The target was a putative Fis-like DNA-binding protein from unclassified Gammaproteobacteria.

Target sequence: MSQDVADSLQGPLGRVSIKSAVEDTIKDYLRLLEDQPIDDLYAQVLAQVEPSLLRQVMMHVGDNQSKAARLLGLSRGTLRTKLGKYGLL

Starting nanobody, numbered sequentially: QVQLQESGGGLVQAGGSLRLSCTASGRTFKVYSFGWFRQAPGKDREFVAAISFSGDSTDNAGSVKGRFTISRDNAKNTVYLQMNSLKPEDTAVYYCAAMLFVSDTDPPVYSYWGQGTQVTVSS

This is the structural model for those sequences.
């Protein structure tokens, strides 16, 4: 049970879409939360997603921040702030 | 919001043992998974051990496998790292970190970090 929270059961014949992975994960999180008083779910979910997104895009563009910012649709300043936040500079 | 405080660091001889504690403030301890990370001078922060929010799953870095054991006590809001058979190369600042529900070996996905506790293993 607890080990399945982050992923869909499997994708035996294809890739898991971002939509379904998020839906399944959040559904499990909300069920596991029950009535626990938590006030940072948005930030917690983003922290599990953004580093992977940023790392993959940076690898794709050869660590060129200008190209990464353009690909992501972010300003260079915003990108640099996020990279710093996650220790990916 | 979760605040983490490590304790139990210190100086120990090679071959010795030490137990680190990480106390979390707040009433949501049981929904967080925890990891221990360490950083030696001049080196990158590296994964040491992690425990899932339920305590059912643990993971250890290869370099500490068989020597270090992570555990948790939800009644005390505390995570432990039992370190046995210590070696000089275990010398580092040890950090406790938390993330919601699942655990991981990758530092960036952990939202909460303690300030660290120094462990020094003398030869």
């Amino acid at each position: 049970m607890s080990q399945d929270v982050a992923d869909s059961l499997q994708g035996p014949l294809g890739r898991v879409s971002i939509k379904s992975a998020v839906e399944d994960t959040i559904k499990d999180y909300l069920r596991l939360l029950e009535d626990q008083p938590i006030d940072d779910l948005y930030a917690q979910v983003l922290a599990q997603v953004e580093p992977s997104l940023l790392r993959q895009v940076m690898m794709h563009v050869g660590d060129n921040q200008s190209k990464a910012a353009r690909l992501l649709g972010l300003s260079r300043g915003t990108l640099r702030t996020k990279l710093g936040k996650y220790g990916l500079l | 919001q979760v605040q983490l405080q490590e304790s139990g660091g210190g100086l120990v001889q090679a071959g010795g043992s030490l137990r680190l504690s990480c106390t979390a403030s707040g009433r949501t301890f049981k929904v967080y998974s925890f990891g221990w990370f360490r950083q030696a001078p001049g080196k990158d922060r590296e994964f040491v051990a992690a425990i899932s929010f339920s305590g059912d799953s643990t993971d250890n870095a290869g370099s500490v496998k068989g020597r270090f054991t992570i555990s948790r006590d939800n009644a005390k809001n505390t995570v432990y790292l039992q370190m046995n058979s210590l070696k000089p190369e275990d010398t580092a600042v040890y950090y406790c970190a938390a993330m919601l529900f699942v655990s991981d070996t990758d530092p960036p996905v952990y939202s909460y970090w303690g300030q660290g506790t120094q462990v020094t293993v003398s030869s």

All structures and binding effects here were computed rather than measured, and could be mistaken.

## Val102 to Ile

Mutating the binder's Val102 to Ile was predicted to impair binding severely compared with the template, the best design so far. This CDR3 valine only grazed the target's Tyr29 and Gln48, and the mutant could not be placed reliably. Such light contacts did not explain so large a cost from one extra carbon.

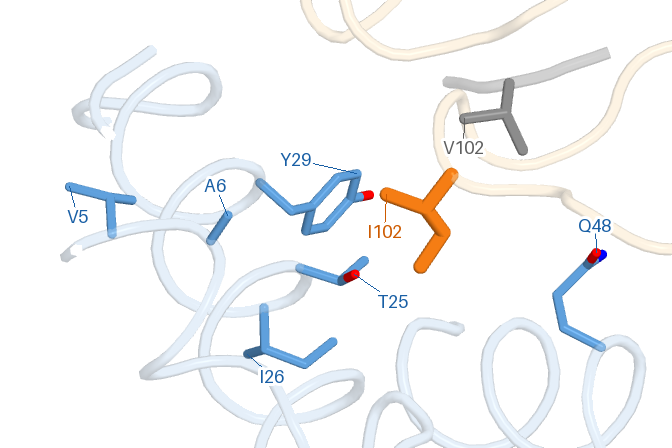
Val102 to Ile near the target's Tyr29 and Gln48, with the old side chain gray, the new one orange and target residues blue. Each close-up shows one of several predicted models, with close polar atoms joined by dashes; the text counts only contacts that most of the models share.

## Val109 to Asp

The Val109 to Asp mutant was predicted to be a looser binder than the template. The valine, in CDR3, rested against the target's Gln48, while the mutant had no trustworthy pose. A short, charged side chain may have been a poor substitute for that packing.

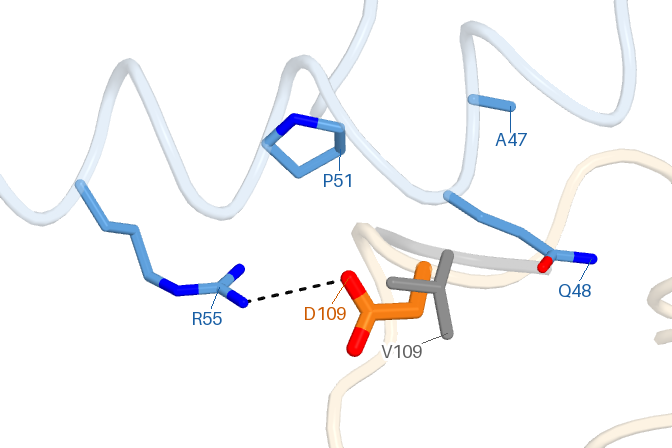
Val109 to Asp, with the target's Gln48 and Pro51.

## Tyr32 to Asn

Against the template, Tyr32 to Asn was predicted to be much weaker. This CDR1 tyrosine hydrogen-bonded to the target's Asp40, and no convincing pose emerged without it. Asparagine can also donate hydrogen bonds, but presumably lacked the ring's reach and bulk.

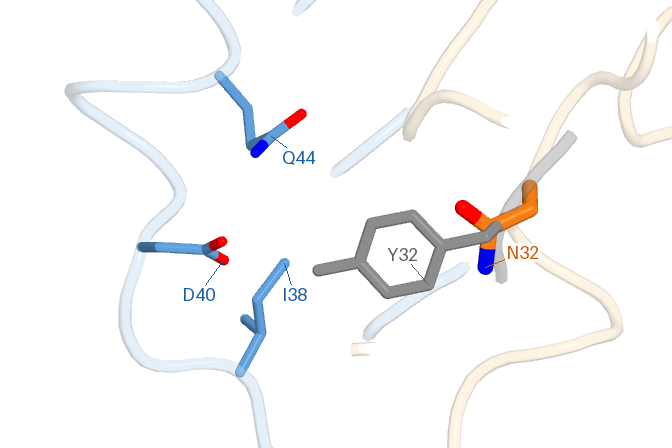
Tyr32 to Asn, with the target's Ile38, Asp40 and Gln44.

## Phe101 to Thr

For Phe101 to Thr, the prediction was a large loss of affinity. The CDR3 phenylalanine lay on a hydrophobic patch formed by the target's Tyr29, Leu32 and Leu33. The mutant's placement was uncertain, but threonine was probably too small and polar to cover that surface.

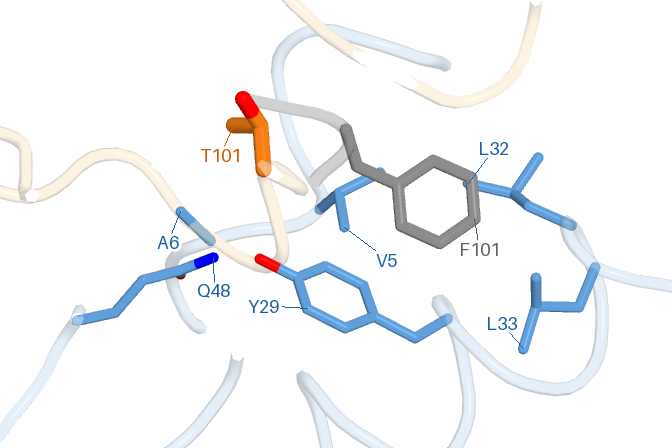
Phe101 to Thr laid onto the template's pose, with the target's Tyr29, Leu32 and Leu33.

## Val109 to Tyr

Judged against the template, Val109 to Tyr improved predicted binding. Tyrosine kept valine's packing on the target's Gln48, extended it to Pro51 and hydrogen-bonded to Ser52. A broad ring with a polar tip seemed to suit this partly polar helix face.

Elsewhere, the binder's Pro108 reached the target's Leu88, and its Thr28 moved from Pro37 to Gln36. This mutant became the template.

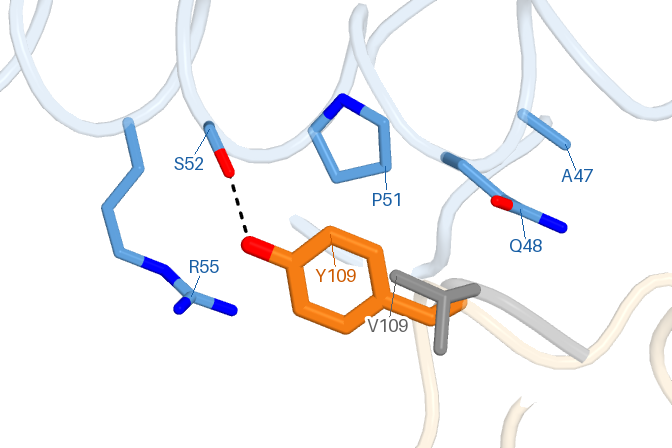
Val109 to Tyr, with the target's Gln48, Pro51 and Ser52.

## Ser111 to Gln

With Ser111 changed to Gln, the binder was expected to bind less readily. The CDR3 serine hydrogen-bonded to the target's Gln44, whereas glutamine only packed against it. Burying an amide costs favorable interactions with water, which may have gone unrepaid here.

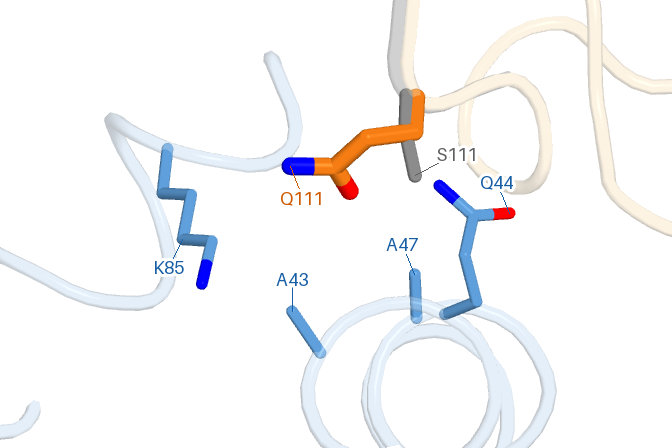
Ser111 to Gln, with the target's Ala43, Gln44 and Ala47.

## Phe101 to Tyr

Changing Phe101 to Tyr was predicted to impair binding severely. Tyrosine still packed on the target's Tyr29 and Leu32 and added hydrogen bonds to the backbone of Tyr29 and Leu33, but gave up phenylalanine's packing on Leu33. Together with the threonine mutant, this suggested that the patch favored a purely nonpolar partner.

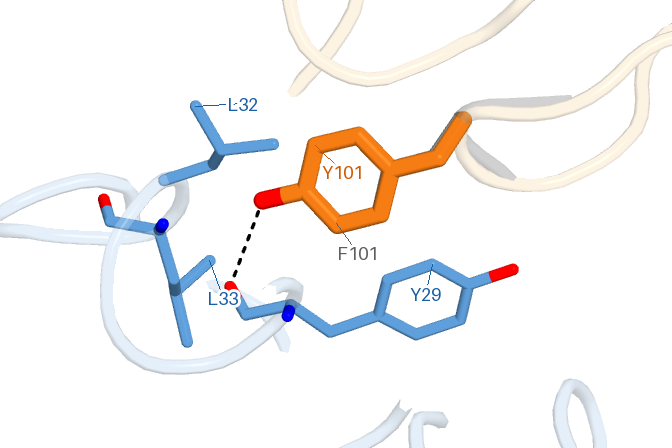
Phe101 to Tyr, with the target's Tyr29, Leu32 and Leu33.

## Arg27 to Lys

In predicted binding, Arg27 to Lys was about level with the template, which stayed in place. In that template, the CDR1 arginine packed against the target's Asp39 and formed a salt bridge with it. Lysine kept the charge but merely brushed Pro37, so the bridge apparently contributed little.

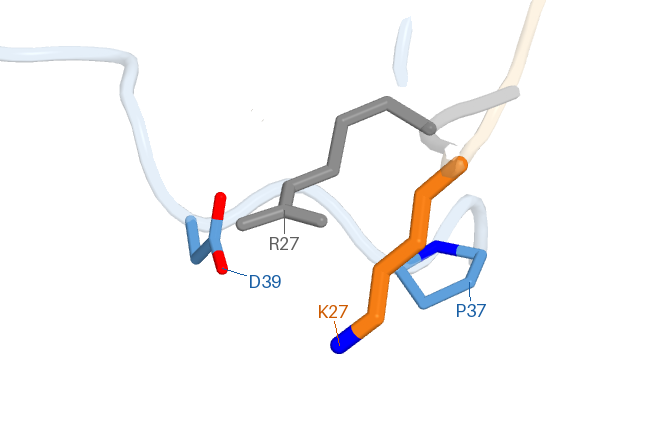
Arg27 to Lys, with the target's Pro37 and Asp39.

## Tyr32 to Ile

Next to the template, Tyr32 to Ile came out far weaker in the prediction. Isoleucine could not hydrogen-bond to the target's Asp40 and found no lasting contact.

The effects spread to CDR3: the binder's Met99 left the target's Gln48, and Leu100 lost its packing on Ile38 and its backbone hydrogen bond to Gln44. New contacts from the binder's Val31, Phe101 and Tyr112 did not compensate. Tyrosine may therefore have both gripped Asp40 and steadied CDR3.

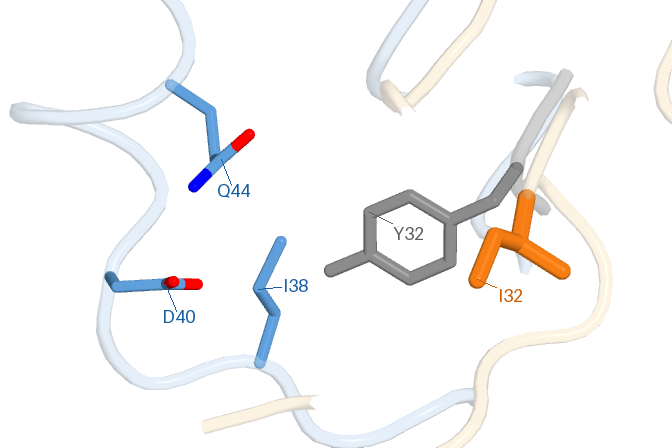
Tyr32 to Ile, with the target's Ile38, Asp40 and Gln44.

## Pro108 to Ala

For Pro108 to Ala, the computed outcome was a gain of affinity. Proline, in CDR3, touched the target's Pro51, Tyr86 and Leu88, while alanine touched only Pro51, so the contacts did not explain the gain. Removing proline's ring may have let the loop settle more comfortably. This mutant, still carrying Tyr109, became the template.

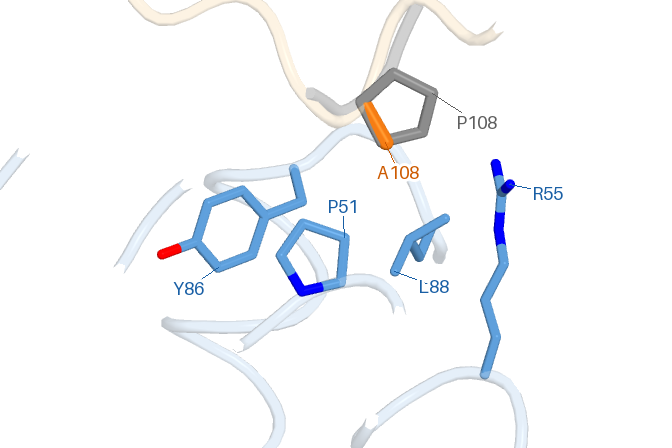
Pro108 to Ala, with the target's Pro51, Tyr86 and Leu88.

## Ser111 to Leu

Compared with the template, Ser111 to Leu left predicted binding about the same and was not kept. Leucine traded serine's hydrogen bond to the target's Gln44 for packing on Ala43 and Gln44, so that bond appeared replaceable. Meanwhile, the binder's Ala108 reached the target's Tyr86, and Arg27 lost its salt bridge.

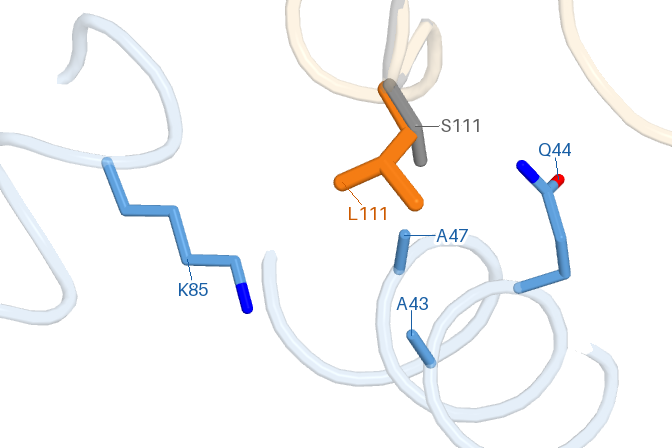
Ser111 to Leu, with the target's Ala43 and Gln44.

## Phe101 to Leu

With Leu in place of Phe101, the binder was expected to bind as before, and the template stood. Leucine covered the same Tyr29, Leu32 and Leu33 on the target. The patch seemed to need hydrophobic bulk, whether aromatic or not. Again, the binder's Ala108 gained contact with the target's Tyr86 and the Arg27 salt bridge disappeared.

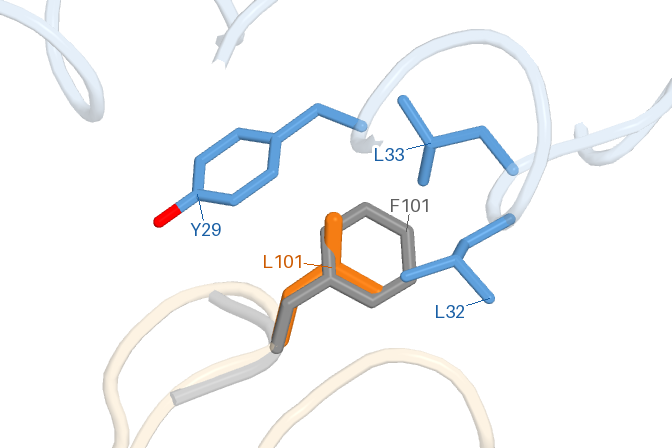
Phe101 to Leu, with the target's Tyr29, Leu32 and Leu33.

## Leu100 to Thr

Replacing Leu100 with Thr was predicted to impair binding sharply. This CDR3 leucine packed on the target's Tyr29 and Gln44, and its backbone hydrogen-bonded to Gln44 and Gln48. Threonine packed and hydrogen-bonded only with Gln44.

The binder's Met99 lost contact with Gln48, while Phe101 slid off the target's Leu32 and Leu33 toward Ile26, Gln44 and Val45. Leucine's shape likely held this stretch of loop in position.

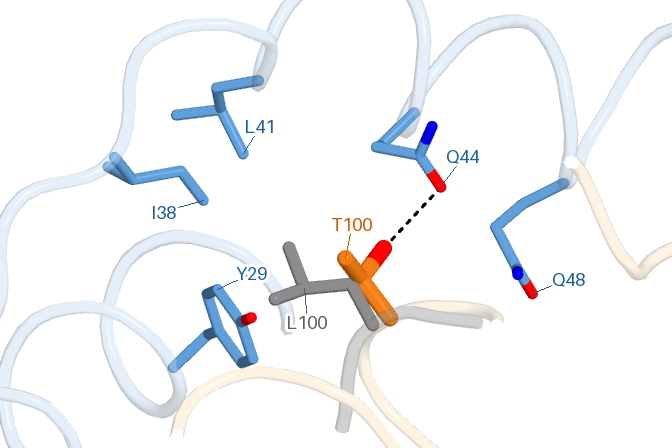
Leu100 to Thr, with the target's Tyr29, Gln44 and Gln48.

## Phe53 to Pro

Phe53 to Pro was modelled as a looser binder than the template. The CDR2 phenylalanine leaned on the target's Leu32, but proline made no steady contact, and the binder's Val31 also lost touch with the target's Gln36. Proline likely left the hydrophobic patch less covered and may have reshaped the loop.

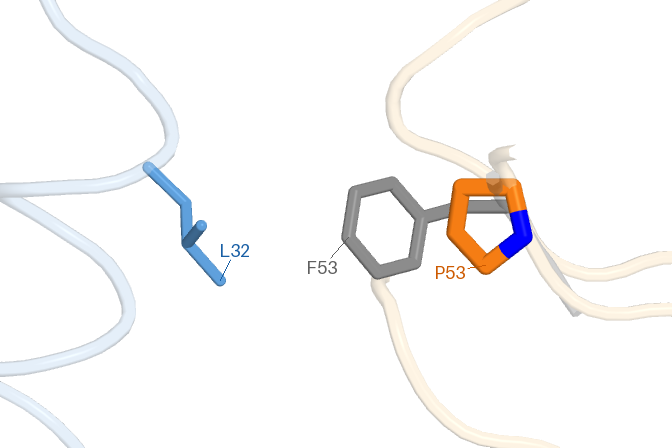
Phe53 to Pro, with the target's Leu32.

## Leu100 to Tyr

Relative to the template, Leu100 to Tyr was weaker in the prediction. Tyrosine packed on the target's Ile38, Leu41 and Gln44 and hydrogen-bonded to Asp40. It kept leucine's backbone bond to Gln48, but lost the one to Gln44 and the packing on Tyr29.

The binder's Tyr32 also lost its bond to Asp40, suggesting that the larger ring displaced a useful interaction. Added contacts from the binder's Ala108 and Tyr112 did not make up the difference.

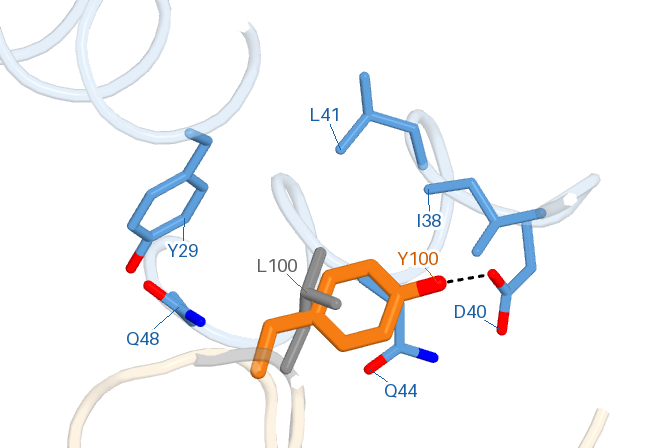
Leu100 to Tyr, with the target's Ile38, Asp40, Leu41 and Gln44.

## Ser111 to Asn

Ser111 to Asn brought a predicted loss of affinity. Asparagine retained a hydrogen bond to the target's Gln44 and added packing there, while the binder's Ala108 reached the target's Tyr86. These contacts did not explain the decline. Since leucine was tolerated and glutamine was not, the trouble may have been the amide rather than size.

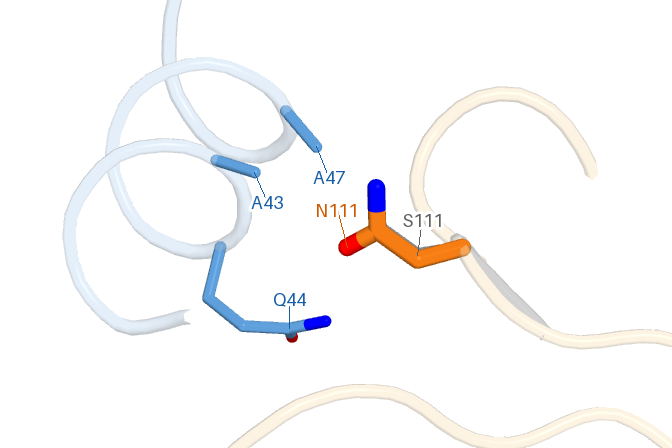
Ser111 to Asn, with the target's Ala43, Gln44 and Ala47.

## Ala108 to Glu

Set against the template, Ala108 to Glu diminished predicted binding. Glutamate kept alanine's contact with the target's Pro51, added Tyr86 and Leu88, and formed a salt bridge with Arg55. Placing a charge against nonpolar residues, close to the binder's acidic Asp106, may have cost more than the bridge returned.

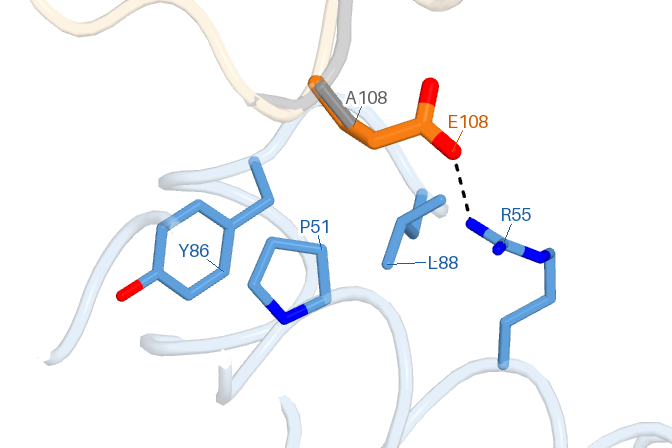
Ala108 to Glu, with the target's Pro51, Arg55, Tyr86 and Leu88.

## What the target wanted

The best design carried Val109 to Tyr and Pro108 to Ala. It was predicted to bind far better than the starting nanobody, with moderate confidence in its modelled interface.

Final sequence: QVQLQESGGGLVQAGGSLRLSCTASGRTFKVYSFGWFRQAPGKDREFVAAISFSGDSTDNAGSVKGRFTISRDNAKNTVYLQMNSLKPEDTAVYYCAAMLFVSDTDPAYYSYWGQGTQVTVSS

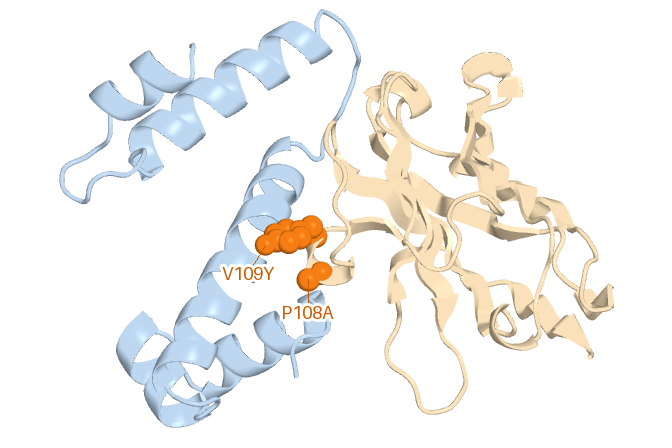
The final complex, with the target pale blue, the binder pale orange and the mutated side chains as orange spheres.

The predictions favored Phe or Leu at binder position 101, covering the target's Tyr29, Leu32 and Leu33, with Phe53 helping on Leu32. They favored Leu100, whose backbone bonded to the target's Gln44 and Gln48, and Tyr32, which reached Asp40. Along the target's helix around Pro51, they preferred a small alanine at binder position 108 and a tyrosine at 109 that could both pack and hydrogen-bond. Position 111 accepted Ser or Leu, and position 27 accepted Arg or Lys.

The predictions disfavored hydroxyl-bearing replacements at 100 and 101, acids at 108 and 109, amides at 111, shorter side chains at 32, proline at 53 and isoleucine at 102. Extra hydrogen bonds or salt bridges did not by themselves mean better predicted binding, particularly when they came at the expense of existing packing.